The target is the monooxygenase AacuO from Aspergillus aculeatus.

Target sequence: MTAPASTQAATLKRFISAWEKWDAQEWISTFSDDFQQVTLPHSLSVPVRTRKEVEIVLPALVATVKSYQLQIHHVIHDPDNNKAVVYAASTGKLPWGDWNLEYAAFLTFTDDGGKVARLEEMLDTAFLQDFGPKFGKYLEENGGPVAVAAGGKQDLRSEA

Starting nanobody, numbered sequentially along the chain: DVQLVESGGGLVQAGGSLRLSCAASGFTFSKYHMYWGRQAPGKGREWVSGISKNSDITAYASSVKGRFTISRDNAKNTLYLQMNNLKPEDTALYYCARLSFKGFNYRLYWGQGTQVTVSS

Backbone model:
């Protein structure tokens, strides 16, 4: 079953808007309950992430990357197949260096077109292999992803 | 095998209190940050609270801040959640979690959960 192209286009617009705003909760609101995130190429051997995992880690990522800017190069919408592709690049600042990442983001919409069911991101392998261990170490040193998502250093003053 | 076993849930009146426990085994508990999450009927999962491995950092969702207190006892391999001034909207399955990182790979370990039901 294929949703109307206009419904998919509205969902795509919300997805891109949340991404550009760098707003984790708004972005997650576009995902279906059974949402899957796939990291490509497959040679990176990154396990598919569930919505539950993304709900914990994406807010931490958003809190970690400052001065985020997204540049969209191309958007391709294939409504007959419930698919879209966003080719983009982004810049920002990390506690340990610069964020520079280039993507081809493949979206699959739900059957009703109201949510994104699957996000497959073809990513810069060299960047990811450097970034991944450093982000993991950063989260570990700063109390884990929930603490980092809540603002890290401000939460060291403890709110019981 | 990582095992997380929650207990302490039950039925309580609004305004009441409950204390949840999570018994951990199969890993070195003191080396990991720990979390509580919950899932209400018909809703998505949300995080509730987190605590660092040595308890020097705690974090709370805004909906529970000031009412819930996370703690841990590393000698007993146990995570706790003290829940005060409970509201009907706190009704959910509560589960503890450990999040592991290996590079950029994230792996969540969840317990089976303990049901908390708050009646008005």
């Amino acid at each position: 079953m294929t949703a109307p192209a206009s419904t998919q286009a509205a969902t795509l617009k919300r997805f891109i808007s949340a991404w550009e705003k760098w707003d984790a909760q708004e972005w997650i609101s576009t995902f279906s309950d059974d949402f899957q995130q796939v990291t490509l190429p497959h040679s990176l051997s990154v396990p598919v992430r569930t919505r539950k995992e993304v709900e914990i880690v994406l807010p931490a990522l958003v809190a970690t990357v400052k001065s985020y800017q997204l540049q969209i190069h191309h958007v391709i919408h294939d409504p007959d197949n419930n698919k879209a592709v966003v080719y983009a690049a982004s810049t920002g600042k990390l506690p340990w260096g610069d964020w520079n990442l280039e993507y081809a983001a493949f979206l699959t919409f739900t059957d009703d077109g109201g949510k994104v069911a699957r996000l497959e991101e073809m990513l810069d392998t060299a960047f990811l292999q450097d970034f991944g261990p450093k982000f993991g170490k950063y989260l570990e040193e700063n109390g884990g992803p929930v603490a980092v998502a809540a603002g890290g250093k401000q939460d060291l003053r403890s709110e019981a | 095998d990582v095992q997380l076993v929650e207990s302490g849930g039950g039925l309580v009146q609004a305004g009441g209190s409950l204390r949840l426990s999570c018994a951990a085994s199969g890993f070195t508990f003191s080396k990991y940050h720990m979390y509580w999450g919950r899932q209400a009927p018909g809703k998505g999962r949300e995080w509730v609270s987190g605590i660092s491995k040595n308890s020097d950092i705690t974090a709370y969702a805004s909906s529970v801040k000031g009412r819930f207190t996370i703690s841990r006892d590393n000698a007993k391999n146990t995570l706790y959640l003290q829940m005060n001034n409970l509201k009907p909207e706190d009704t959910a399955l509560y589960y503890c979690a450990r999040l592991s990182f290996k590079g950029f790979n994230y792996r969540l370990y969840w317990g089976q959960g303990t049901q908390v039901t708050v009646s008005s």

Every structure and binding outcome described here is computed rather than measured.

The first step makes Ile57Phe in the binder's CDR2, and the variant is predicted, with some doubt, to lose affinity. Neither version can be placed reliably on the target, so contacts offer no explanation. The starting design remains the parent, the best design so far, on which the next edit is made.

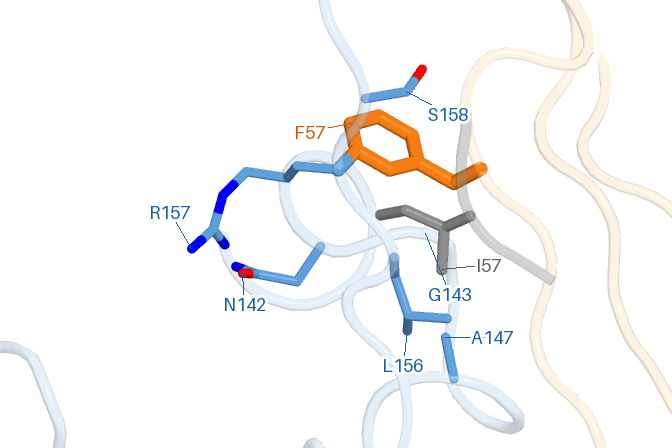
Ile57Phe near target Asn142, Ala147 and Leu156, with the old side chain gray, the new one orange and target residues blue. Throughout, dashed lines are the polar contacts of just the one model drawn; the description keeps to bonds found in a majority of the models.

As a result of Gly50Ser in CDR2, predicted affinity increases. The binder now takes up a defined position, with the serine resting against target Val146, so a small side chain may help seat this version. Ser50 is carried forward.

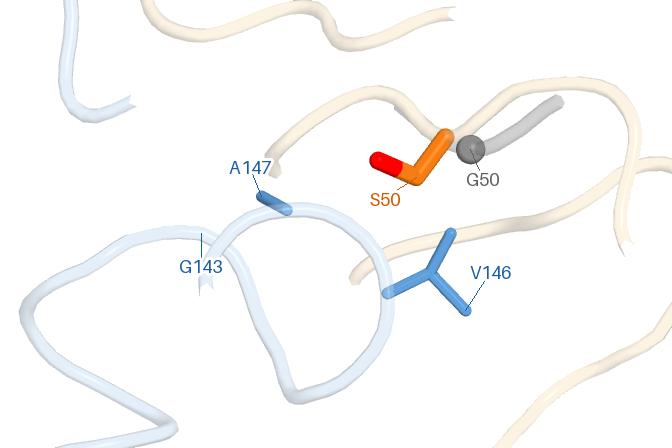
Gly50Ser with target Gly143, Val146 and Ala147.

Phe104Trp in CDR3 is modelled as an affinity-neutral change. The phenylalanine lies against target Val46, Leu128, Phe131 and Gly132. Tryptophan also packs against target Arg49 and Phe135, but the backbone hydrogen bond to Arg49 disappears, as do contacts from binder Ile57 and Leu99. Gains and losses may cancel, and the parent stays.

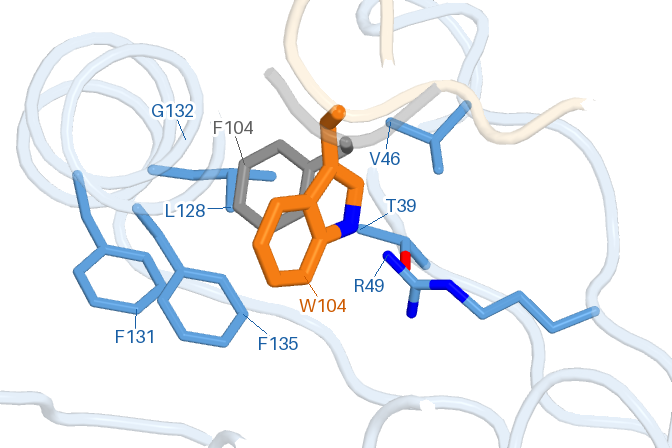
Phe104Trp with target Val46, Arg49, Leu128, Phe131 and Phe135.

Carrying His33Val in CDR1, the nanobody is expected to bind more weakly than the parent. The histidine hydrogen-bonds to both the side chain and the backbone of target Glu140. A valine side chain can do neither, which may be why the variant finds no dependable binding position. His33 stays.

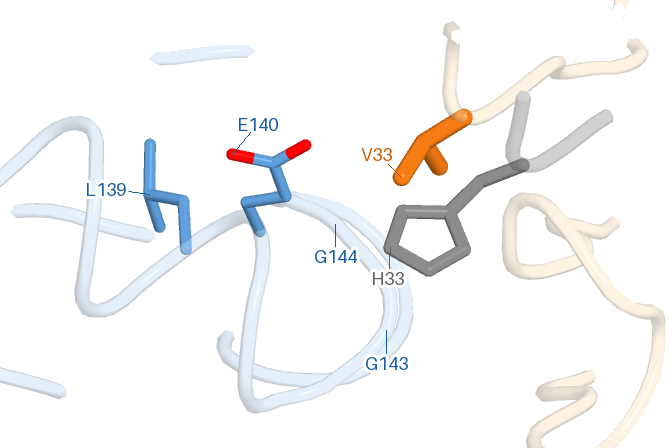
His33Val with target Leu139, Glu140, Gly143 and Gly144.

The next step is Ser50Gly + Ser52Asn + Phe104Trp + Tyr106Phe, and the computed hold on the target is far tighter. In CDR2, Gly50 gives up most of the contact with target Val146, while Asn52 settles against target Gly143. In CDR3, Trp104 lies among target Val46, Leu61, Leu128, Phe131 and Phe135, this time keeping the backbone hydrogen bond to Arg49.

Whereas Tyr106 only grazes the target's charged Arg49 and Glu53, Phe106 meets its nonpolar Val57, Phe135 and Leu139. Removing the hydroxyl plausibly lets the ring bury itself there without stranding a polar group, although no single edit can be given the credit. All four pass into the new parent.

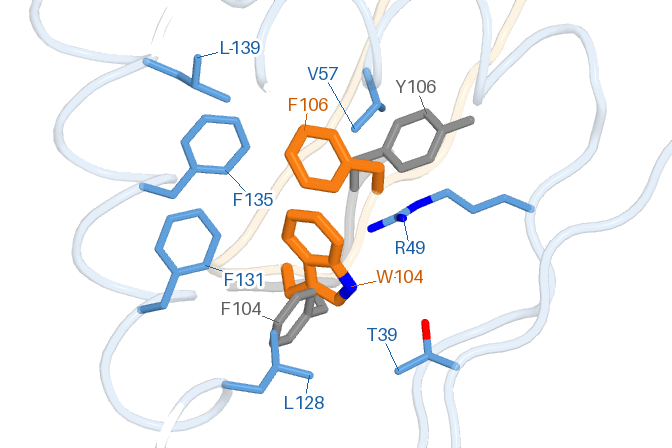
Phe104Trp + Tyr106Phe with target Arg49, Val57, Phe131, Phe135 and Leu139.

Made on this parent, the His33Val variant is predicted to lose affinity. The hydrogen bond to target Glu140 goes, and the short valine only brushes target Gly143 and Gly144. The position seems to need both reach and a polar group, and the edit is dropped.

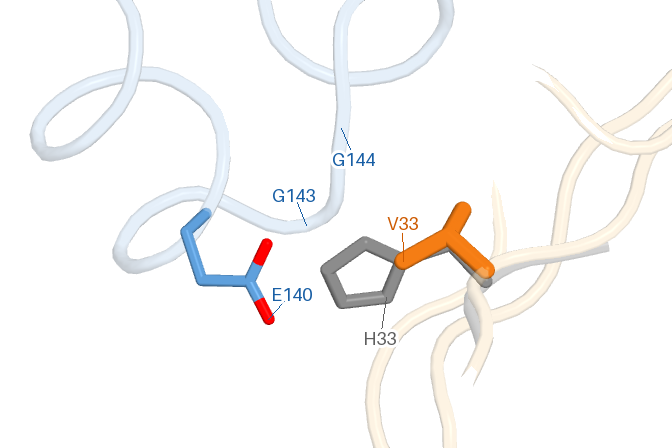
His33Val with target Glu140, Gly143 and Gly144.

With Thr58Phe in CDR2, modelled affinity holds. The threonine has no lasting contact with the target, and the ring merely skims target loop residues Lys153, Gln154 and Asp155. This polar stretch presumably offers little to an aromatic group. The parent is unchanged.

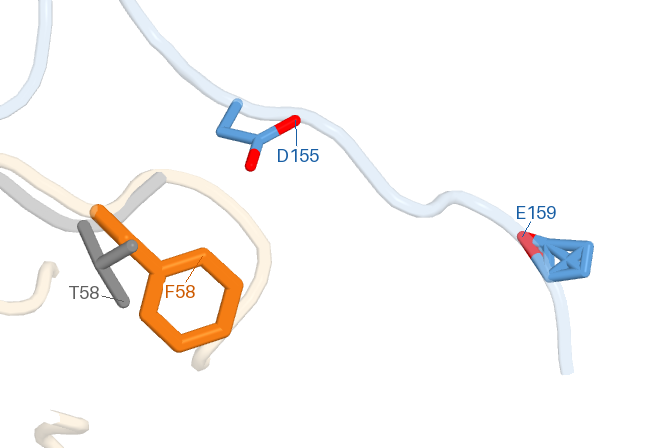
Thr58Phe with target Asp155 and Glu159.

Thr58Ala is computed to be an affinity-neutral change. Alanine makes only glancing contact with target Asp155 and Leu156. Since neither enlarging nor trimming the side chain matters much, position 58 appears peripheral. Threonine is retained.

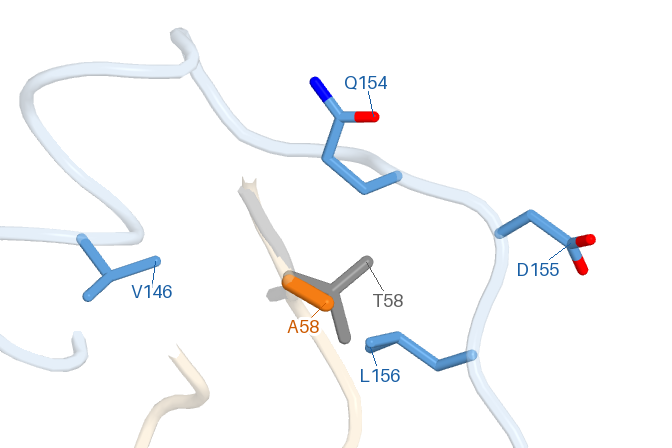
Thr58Ala with target Gln154, Asp155 and Leu156, the old binder overlaid on the new pose.

Carrying Leu108Asn in CDR3, the nanobody is predicted to be a weaker binder than the parent. Leucine rests on target Lys52, Glu53 and Ile56. Asparagine adds hydrogen bonds to Lys52 but no longer packs against Ile56. Interface hydrogen bonds largely replace bonds to water, so they may not repay the lost nonpolar contact. Leu108 stays.

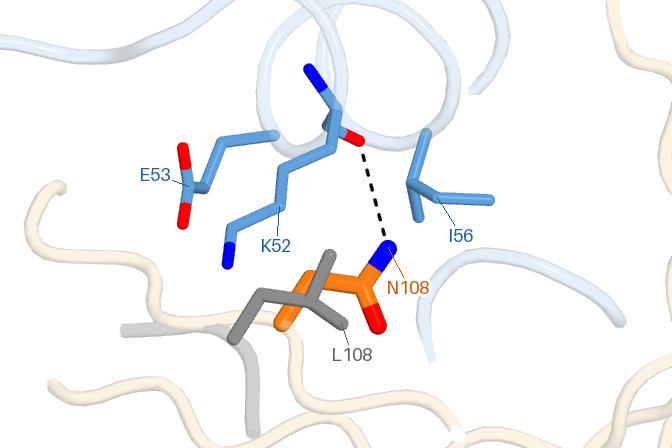
Leu108Asn with target Lys52, Glu53 and Ile56.

The next edit is Gly50Ile, and the modelled hold is looser. Despite its bulk, isoleucine only grazes target Gly143, Val146 and Ala147. Binder His33 and Ile57 lose their packing against Gly143, and binder Ala59 leaves Ala147. A branched side chain may displace its neighbours where a small one fits, and Gly50 is kept.

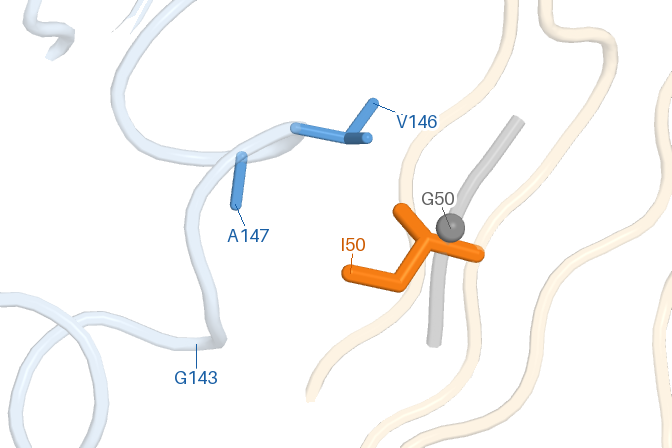
Gly50Ile with target Gly143, Val146 and Ala147.

The His33Leu + Phe101Leu + Trp104Phe + Phe106Tyr variant is expected to lose a great deal of affinity. No reliable complex emerges. The edits remove a hydrogen-bond partner of target Glu140, take away the ring lying on target Gly136, Leu139, Glu140 and Pro145, shrink residue 104 and restore the hydroxyl at 106. Their effects cannot be separated, and all are discarded.

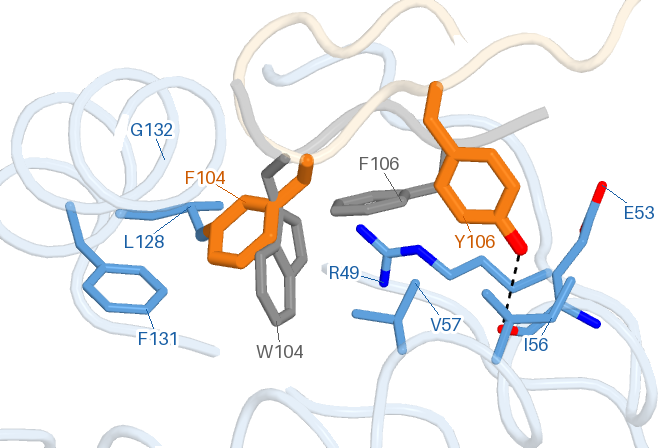
Trp104Phe + Phe106Tyr with target Arg49, Glu53, Val57, Leu128 and Phe131.

As a result of Asn52Ser + Trp104Ile + Phe106Tyr + Leu108Ile, predicted affinity decreases sharply. The binder's placement becomes uncertain. In the parent, residues 104, 106 and 108 all lie against target helices, so altering them together probably spoils the fit, and residue 52 may also lose its reach to target Gly143. The parent stands.

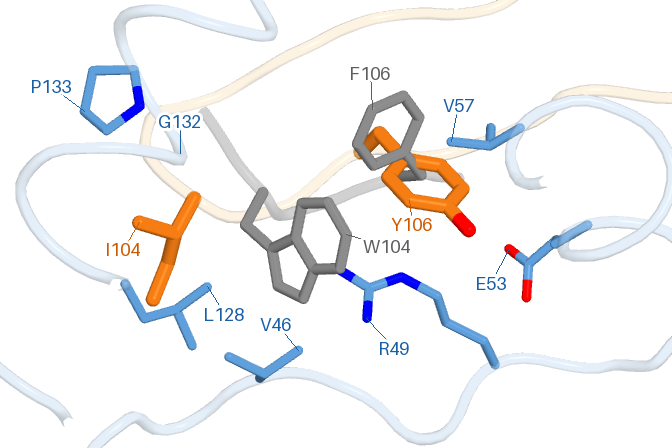
Trp104Ile + Phe106Tyr with target Val46, Arg49, Val57 and Leu128.

His33Tyr is modelled as a slightly affinity-enhancing change. Tyrosine preserves the hydrogen bond to target Glu140 and the contact with Gly143, and it also lies against target Gly144 and hydrogen-bonds to its backbone. Glycines leave the main chain exposed, which may suit a longer, flat side chain with a polar tip. Elsewhere, binder Trp104 gains a hydrogen bond to target Thr39. This variant becomes the parent.

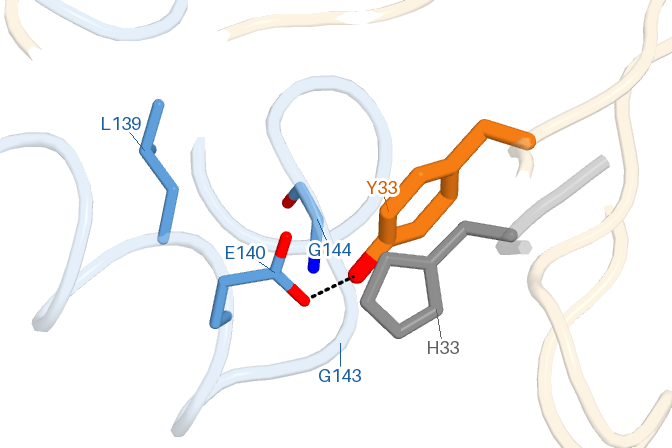
His33Tyr with target Leu139, Glu140, Gly143 and Gly144.

Carrying Phe106Ala, the nanobody is predicted to bind far more weakly than the parent. A methyl group cannot span target Val57, Phe135 and Leu139 as the ring does, and the binder has no settled position. Because this edit comes alone, it points to Phe106 as an anchor, and the ring is kept.

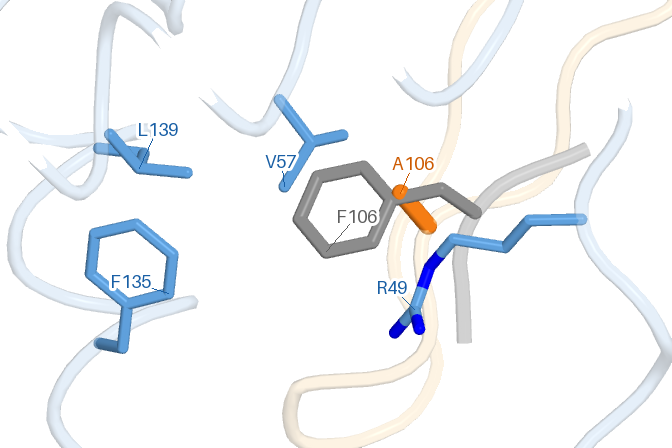
Phe106Ala with target Arg49, Val57, Phe135 and Leu139.

The next step is Tyr33His + Phe101Leu + Trp104Phe + Phe106Tyr, and the computed hold is looser. The binder shifts on the target. His33 still bonds to target Glu140, but Leu101 loses target Glu140 and Pro145, and Phe104 packs against only target Leu128 and Phe131. Tyr106 leaves target Phe135 and Leu139 for Glu53 and a hydrogen bond to Arg49, the same charged pair it approaches before the fifth step. Reduced nonpolar burial is a likely shared cause, and none of the edits is kept.

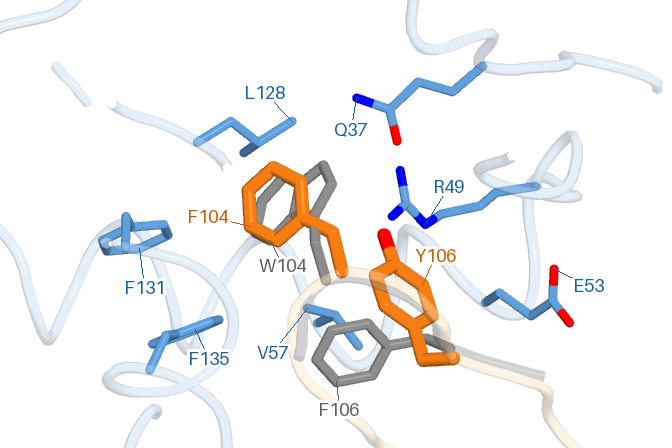
Trp104Phe + Phe106Tyr with target Arg49, Glu53, Val57, Phe131 and Phe135.

The Leu99Val variant, altered in CDR3, is predicted to lose much of its affinity. Leucine lies against target Pro145, whereas the valine variant cannot be placed with confidence. Valine is shorter and branches nearer the backbone, so it may miss the proline or disturb the loop, but that contact alone hardly explains so large a loss. Leu99 remains.

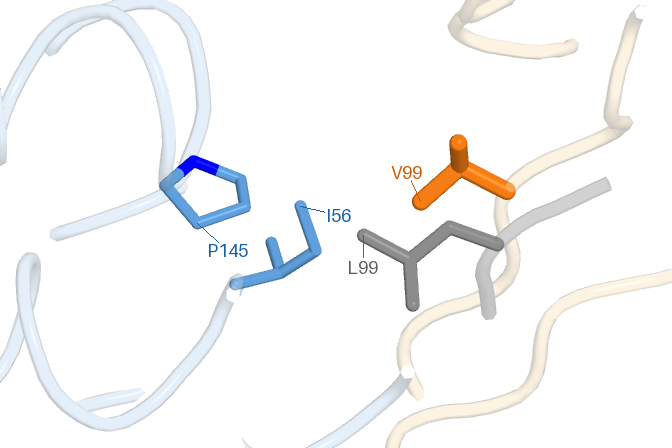
Leu99Val with target Ile56 and Pro145.

As a result of Phe29Leu + Tyr33Pro + Phe101Leu + Phe106Tyr, computed affinity falls steeply. The complex is no longer well defined. Phe29 in CDR1 has no stable target contact, but the other edits all alter interface rings, and proline cannot reproduce tyrosine's hydrogen bonds to target Glu140 and Gly144. Any of them may contribute, and the parent is retained.

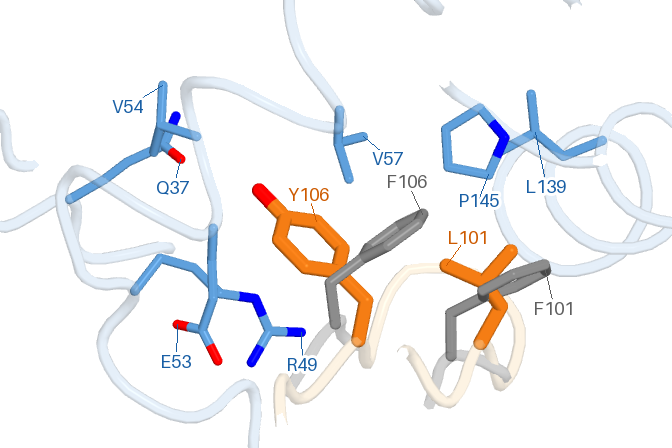
Phe101Leu + Phe106Tyr with target Arg49, Val57, Leu139 and Pro145.

Ser30Gly + Lys31Asp + Tyr33Ile + Phe106Ala is predicted to be a strongly affinity-reducing change. No trustworthy arrangement is found. Binder Ser30 and Lys31 in CDR1 make no persistent target contact, and an isoleucine side chain at 33 cannot hydrogen-bond to target Glu140. Phe106Ala is very damaging even alone, so this step reveals little about the other edits. All are dropped.

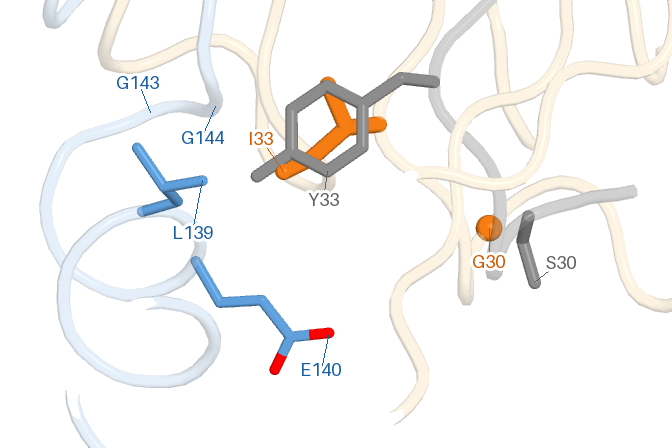
Ser30Gly + Tyr33Ile with target Leu139, Glu140, Gly143 and Gly144.

The best design overall is the parent established at the thirteenth step, which differs from the start by His33Tyr + Ser52Asn + Phe104Trp + Tyr106Phe. It is predicted to bind far better than the starting nanobody, and its interface is modelled with moderate confidence.

Final sequence: DVQLVESGGGLVQAGGSLRLSCAASGFTFSKYYMYWGRQAPGKGREWVSGINKNSDITAYASSVKGRFTISRDNAKNTLYLQMNNLKPEDTALYYCARLSFKGWNFRLYWGQGTQVTVSS

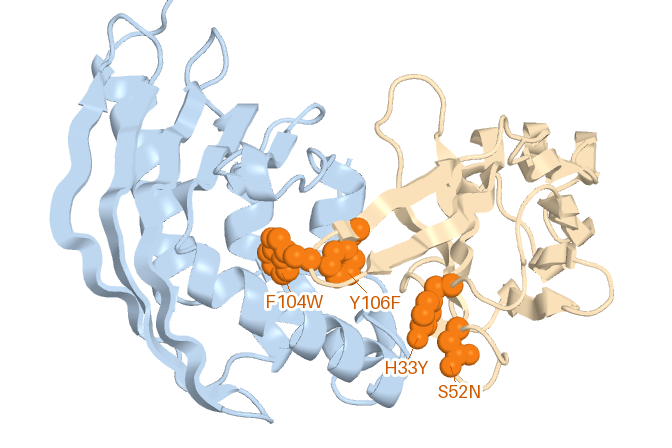
The whole final complex, with the target pale blue, the binder pale orange and side chains that differ from the start as orange spheres.

Against AacuO, the predictions favor a CDR3 that lays large nonpolar side chains on the target's helices and neighbouring loops. Single edits support phenylalanine at 106 against target Val57, Phe135 and Leu139, leucine at 99 against target Pro145, and leucine at 108 reaching target Ile56. Binder Trp104, among target Val46, Leu61, Leu128, Phe131 and Phe135, and binder Phe101, beside target Leu139, extend this surface, although the evidence for their benefit comes only from combined edits. In CDR1, position 33 does best with a ring that can hydrogen-bond to target Glu140, tyrosine slightly more than histidine.

The predictions also favor a small residue at binder position 50, while position 58 tolerates both large and small ones. They argue against an aliphatic residue at 33, branched bulk at 50, shortening Leu99, making 108 polar and removing the ring at 106, and every combination that returns tyrosine to 106 also fares worse. In these models, added hydrogen bonds help when the nonpolar packing is preserved and do not compensate when it is lost.